# Pairing a nanobody with a DUF1508 domain

The site on this DUF1508 domain-containing protein poses a mixed chemical problem. A strand offers backbone hydrogen bonds, but its side chains are acidic, basic and hydrophobic, and more nonpolar surface lies on an adjacent helix. A binder has to accommodate all of these within a small area.

Target sequence: MDEFRFRLLDTSGTVILSSSKHYVSEALAFAALQNAVHHYLHTTNGIDIKESSNGKWYFNVVDGQHNIVARRIEYFETQVLCQAEIDRVRTILETN

Starting nanobody: DVQLVESGGGSVQAGGSLRLSCAASGRTSSIYSMAWFRQAPGKEREFVVAIRWSDGRTSYADSVKGRFTISVDNAKDTVYLQMNSLKPEDTAVYYCAAEVESPGGFIFRDYWGLGTQVTVSS

Residues are numbered sequentially along each chain, not by an antibody scheme. The binder's CDR3 runs alongside the strand, with F106, F108 and D110 making backbone hydrogen bonds to target R7, R5 and E3, respectively. Each candidate adds mutations to the best design so far. All structures and outcomes here come from computer prediction, not from experiment.

## The strand and its side chains

The first candidate combines I107->Y and F108->L, and predicted affinity is far lower. Binder I107 originally packs against target F4, F6, E26, A29 and F30, while binder F108 covers target R7 and L9. The variant cannot be placed reliably. Tyrosine may crowd the space between strand and helix, or leucine may be a poor substitute for a flat ring.

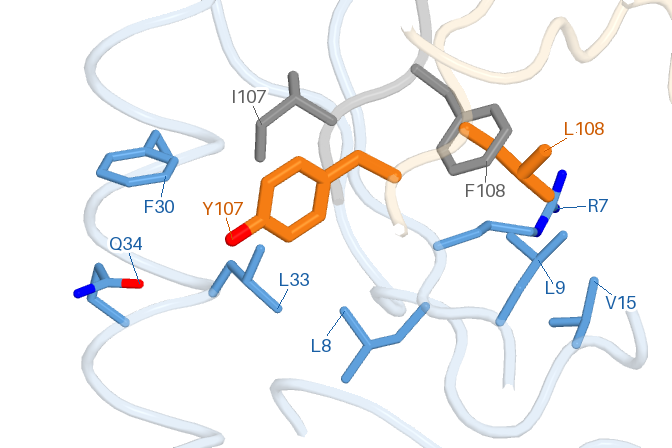
I107->Y and F108->L, with old side chains in gray, new ones in orange and target residues, including R7, L9 and F30, in blue. In every panel, a dashed line is a polar contact in that particular model; the text follows the consensus of the predictions, so the two can differ.

With E101->L and F108->E, the modelled interface deteriorates sharply. Binder E101 only grazes target L9, whereas binder F108 lies against both that leucine and target R7. No dependable binding geometry emerges, but a plausible cost is exchanging a ring for a charge beside nonpolar surface.

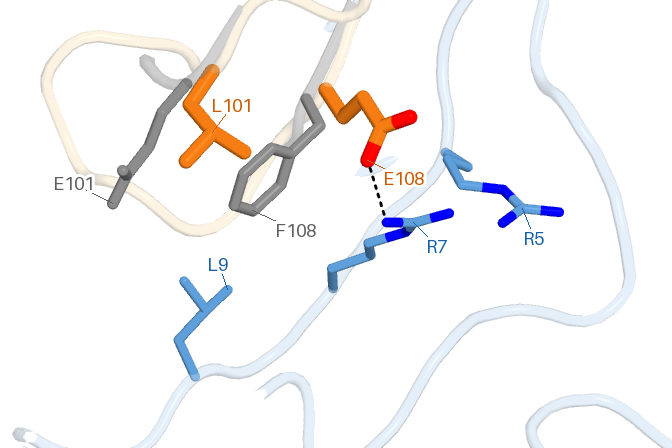
F108->E and E101->L near target R5, R7 and L9.

The pair Y32->L and D110->N is predicted to be beneficial. In CDR1, leucine keeps the contact with target V15 and trades target L9 for R7; the hydrogen bonds from binder Y32 and R52 to target G13 disappear. Binder N110 retains the backbone bond to target E3 and packs against it, giving up a salt bridge to target R5 and a hydrogen bond to target H22. Removing a negative charge next to that glutamate may outweigh these losses, although neither mutation is tested alone. Both are carried forward.

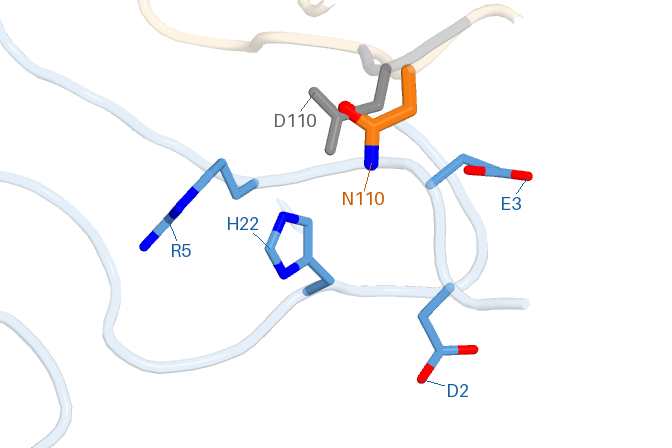
D110->N among target D2, E3, R5 and H22.

Introducing L32->I and F106->L is predicted to destabilize the complex strongly. Beforehand, binder L32 touches target R7 and V15, and binder F106 reaches target L8, L33, L93 and N96. Altered branching at one position or reduced reach at the other could spoil the fit, but the new arrangement is too uncertain to tell.

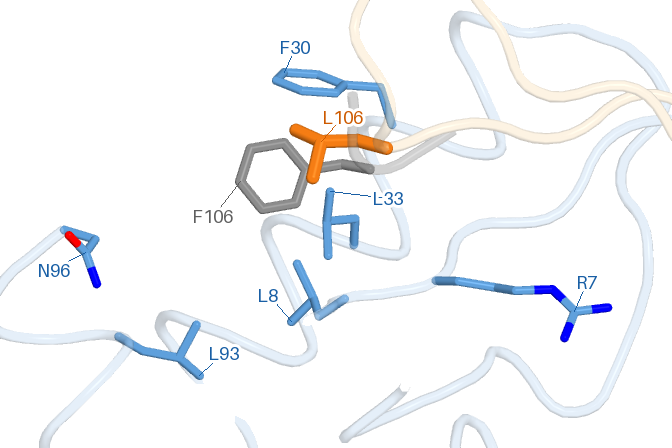
F106->L with target L8, L33, L93 and N96.

A candidate carrying E99->D and N110->R has much lower predicted affinity. Binder E99 had formed a salt bridge with target R7, and binder N110 had rested against target E3. Aspartate is one methylene shorter than glutamate, and arginine brings bulk and positive charge near target R5. Either could matter, and there is no trustworthy model to distinguish them.

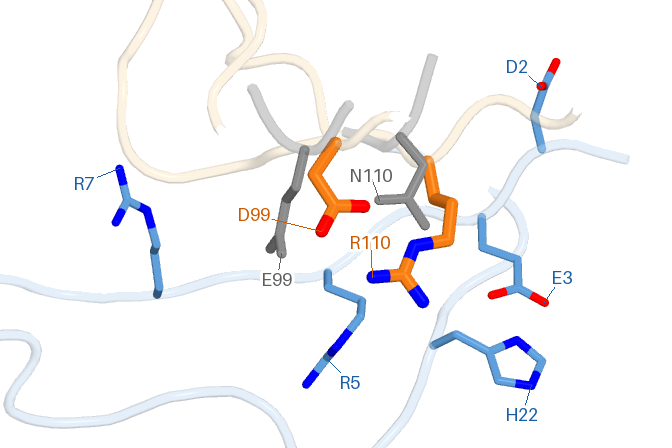
N110->R and E99->D beside target E3, R5, R7 and H22.

## Where strand meets helix

Under S102->L, F106->R and F108->Y together, the modelled interface improves. Serine hardly reaches target E26, but leucine packs against both target E26 and F4, while binder I107 loses its contact with that phenylalanine. Binder R106 keeps the backbone bond and the packing on target L8 and L33, presumably through its methylene chain, but leaves target L93 and N96. Binder Y108 preserves the old ring's contacts. The added packing at binder 102 is a reasonable, though unproven, explanation. All three mutations enter the best design so far.

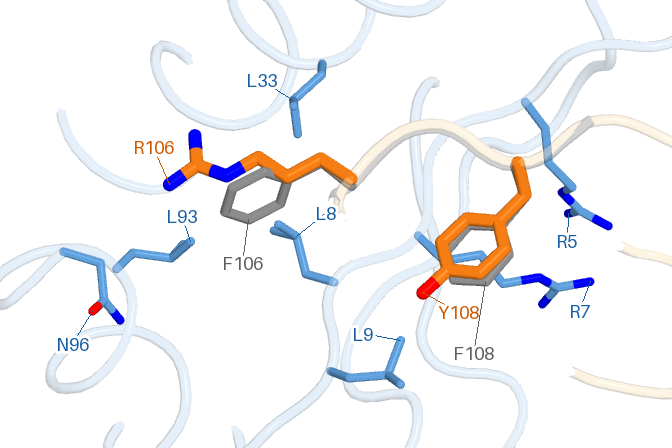
F106->R and F108->Y alongside target R5, R7, L8, L9 and L33.

Next come R106->G and N110->T, and predicted affinity is lower. Both backbone bonds survive, but glycine cannot cover target L8 and L33. Threonine loses the packing on target E3 and the hydrogen bond that asparagine now makes to target H22. Binder I107 also leaves target E26. A new salt bridge from binder R109 to target E3 apparently fails to compensate.

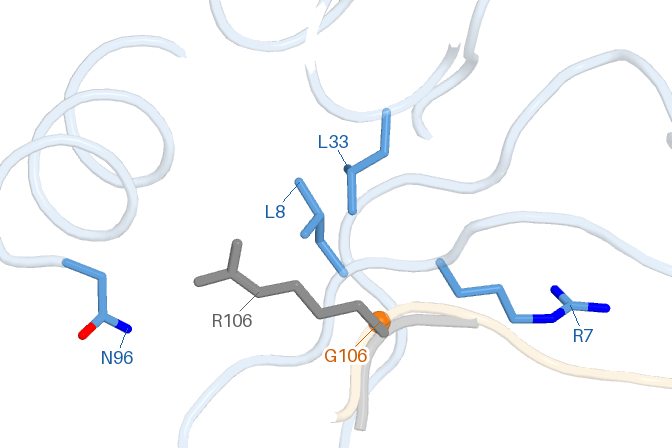
R106->G near target R7, L8, L33 and N96.

Combining E99->D with R106->Y is predicted to be strongly deleterious. Tyrosine maintains the arginine's contacts, and binder I107 even regains target F4. The shorter acid, however, bridges to target R5, abandoning the glutamate's packing and salt bridge with target R7. This suggests that the placement of the charge matters, though a cost from tyrosine cannot be excluded.

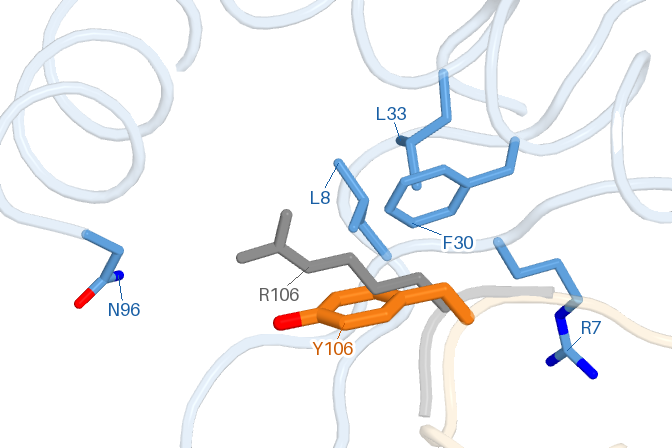
R106->Y with target R7, L8, F30 and L33.

The triple mutation E99->D, G105->P and R106->N gives far lower predicted affinity, with no credible placement on the target. It again shortens the partner of target R7, and it puts a small polar group where arginine covered target L8 and L33. Binder G105 has no consistent contact, but proline there could restrict the loop's shape.

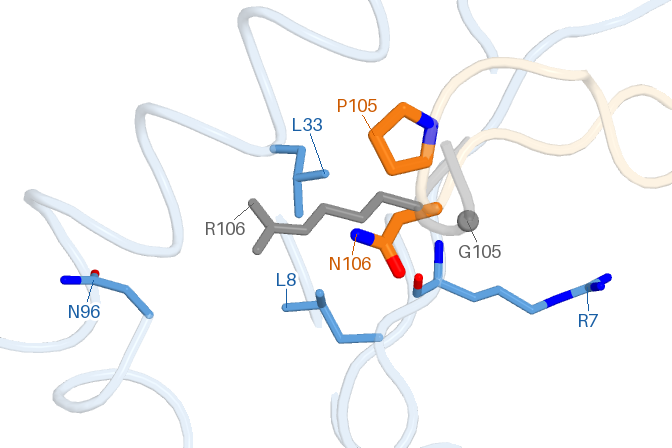
R106->N and G105->P beside target R7, L8, L33 and N96.

For I107->L with R109->Q, the modelled interface deteriorates greatly. Leucine still touches target F6, E26, A29 and F30, and glutamine still touches target F4, so the contacts do not explain the result. Finer differences in shape, or the loss of positive charge near the target's acidic residues, may be responsible.

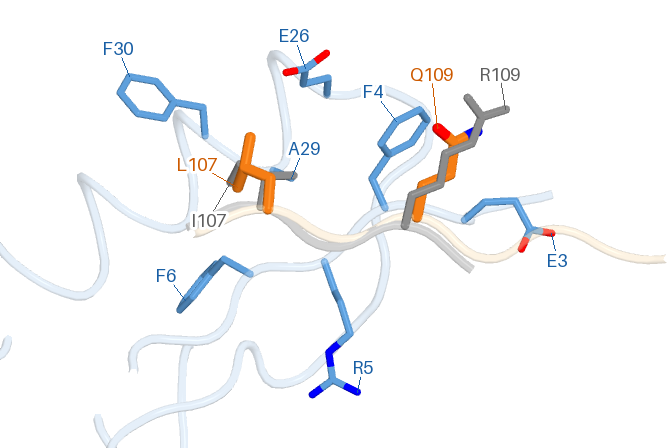
I107->L and R109->Q among target F4, F6, E26, A29 and F30.

Together, E99->R and L102->V are predicted to destabilize the complex severely. The variant's position is unresolved, so we can only reason from the old contacts. A positive charge replaces the salt-bridge partner of target R7, inviting repulsion, and valine may be too short to reach target F4 and E26 as leucine does.

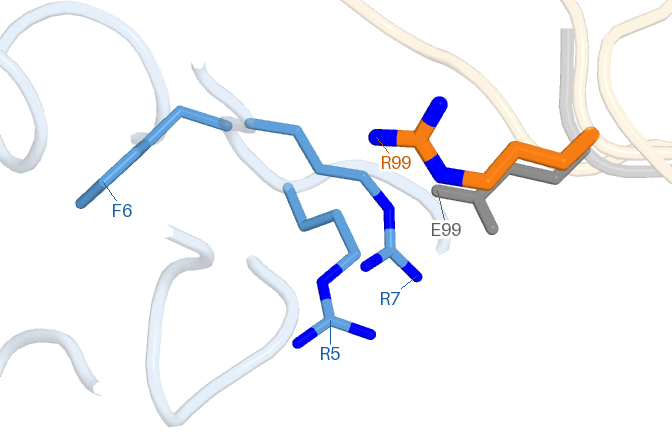
E99->R near target R5, F6 and R7, with the variant laid onto the earlier design's pose.

The candidate with T58->A and L102->G has much lower predicted affinity. Binder position 58, in CDR2, makes no lasting contact before or after, while glycine removes the packing against target F4 and E26. That loss, perhaps with extra loop flexibility, is the likelier cause, although an indirect effect from CDR2 remains possible.

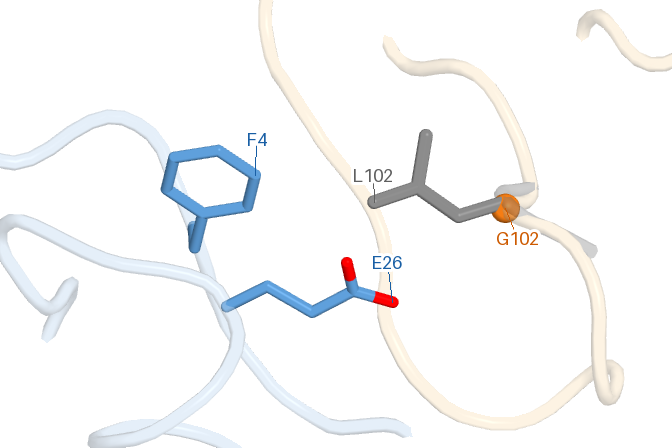
L102->G beside target F4 and E26.

Making R106->G, Y108->F and N110->D at once is predicted to be deleterious. Phenylalanine keeps the tyrosine's contacts, but glycine again uncovers target L8 and L33. Aspartate retains the hydrogen bonds to target E3 and H22 yet stops packing on the glutamate, which binder R109 now packs against and salt-bridges. Backbone pairing is intact, so the cost plausibly lies in side-chain packing or the restored negative charge.

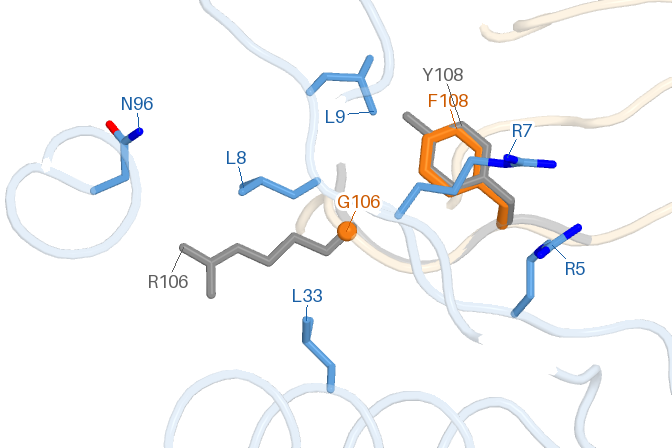
Y108->F and R106->G with target R5, R7, L8, L9 and L33.

With I107->N and Y108->R, predicted affinity falls steeply, and no reliable complex is obtained. Asparagine would put a polar amide where isoleucine meets target F6, A29 and F30, probably shedding water without finding good partners. Arginine would replace the ring over target R7 and L9, bringing like charges together.

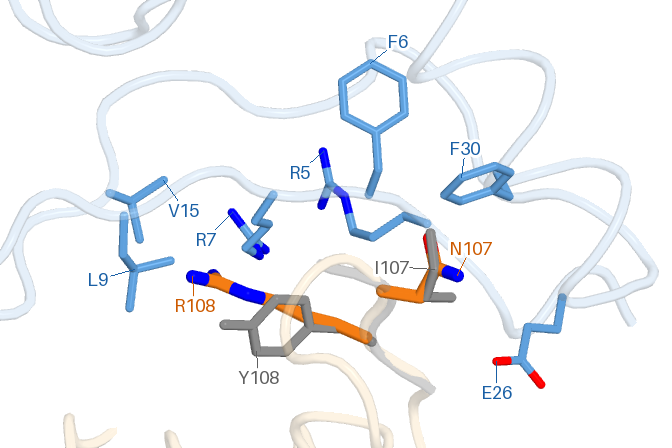
Y108->R and I107->N near target F6, R7, L9 and F30, with the variant superimposed on the earlier design's pose.

Pairing L102->G with I107->N is also predicted to be highly deleterious. The original side chains jointly cover target F4, F6, E26, A29 and F30. The new contacts cannot be assigned with confidence, but stripping so much hydrocarbon from this largely nonpolar patch is a likely explanation.

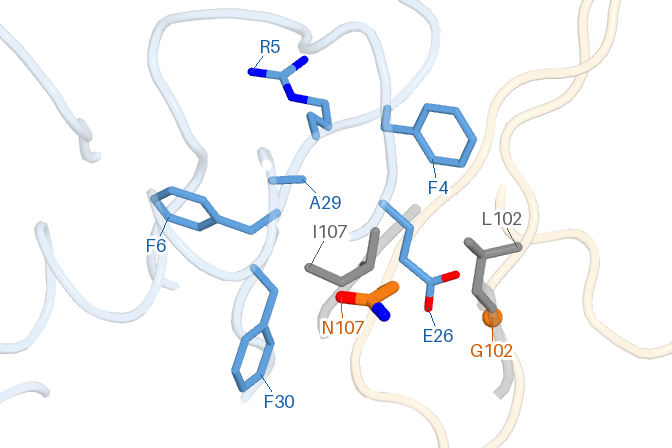
I107->N and L102->G among target F4, F6, E26, A29 and F30, with the variant overlaid on the earlier design's pose.

## CDR1 and the neighboring CDR3 contacts

The mutations L32->F and M34->I are predicted to stabilize the complex. Binder L32 by now touches only target R7, whereas phenylalanine also reaches target V15. Binder R52 recovers its hydrogen bond to the backbone of target G13, while binder Y108 loses target L9. Binder position 34 has no steady contact in either form. The larger ring may fill this edge better, or isoleucine may adjust the loop from within. Both are kept.

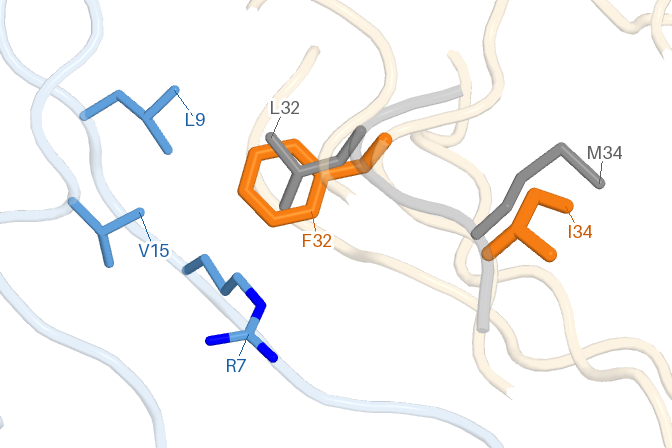
L32->F and M34->I with target R7, L9 and V15.

When L102->F accompanies N110->D, the modelled interface deteriorates. Phenylalanine contacts target F4 and E26, as leucine does. Aspartate keeps its hydrogen bonds but loses packing on target E3, which also loses a hydrogen bond from binder W112 while gaining packing and a salt bridge from binder R109. Binder F32 parts from target R7. An unfavorable acid beside target E3 fits the earlier results, but the bulkier ring may contribute too.

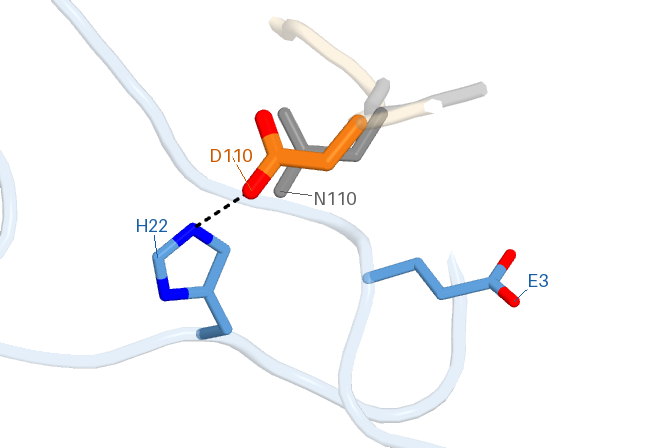
N110->D beside target E3 and H22.

A candidate bearing L102->S and Y108->N shows far lower predicted affinity. Serine lets go of target F4 and E26, and asparagine keeps the backbone bond to target R5 but no longer covers target R7. The nanobody shifts, and binder R52 loses its bond to target G13. Small polar groups seem unable to replace the broader packing surfaces.

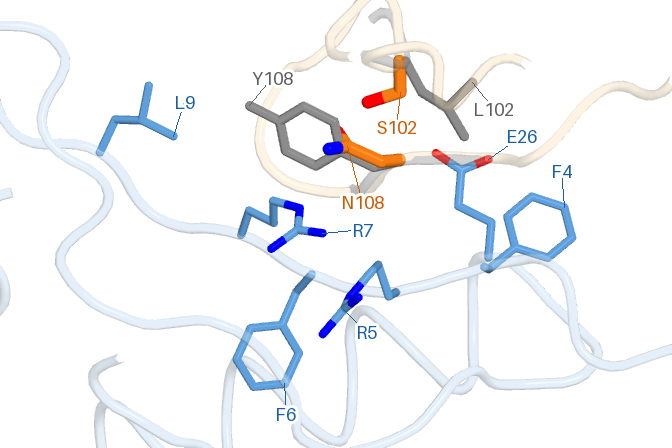
Y108->N and L102->S near target F4, R5, R7 and E26.

## The interface as a whole

The best design overall is the candidate that introduces L32->F and M34->I. Relative to the start it carries Y32->F, M34->I, S102->L, F106->R, F108->Y and D110->N, and its predicted affinity is far higher, with a confidently modelled interface.

Its sequence: DVQLVESGGGSVQAGGSLRLSCAASGRTSSIFSIAWFRQAPGKEREFVVAIRWSDGRTSYADSVKGRFTISVDNAKDTVYLQMNSLKPEDTAVYYCAAEVELPGGRIYRNYWGLGTQVTVSS

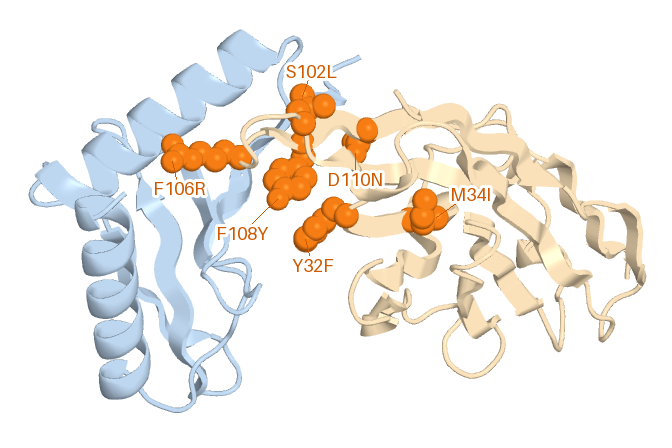
The whole complex, with the target pale blue, the binder pale orange and side chains that differ from the start as orange spheres.

The predictions favor a CDR3 whose positions 106, 108 and 110 pair with the backbone of target R7, R5 and E3, reinforced by side-chain packing. Since every candidate changes several residues, individual preferences remain inferences.

Between strand and helix, they favor hydrophobic side chains: binder L102 on target F4 and E26, and binder I107 against those residues and target F6, A29 and F30. Binder 106 appears to need enough reach to cover target L8 and L33, which arginine supplies. Around target R7, the preferred arrangement is a glutamate at binder 99 and aromatic rings at binder 32 and 108, with binder R52 bonding to target G13 nearby. Beside target E3 and H22, it is a neutral amide at binder 110.

The same predictions argue against shortening or reversing the acid at binder 99, putting small residues at 102 or 106, replacing the isoleucine at 107, removing the ring at 108, or restoring the acid at 110.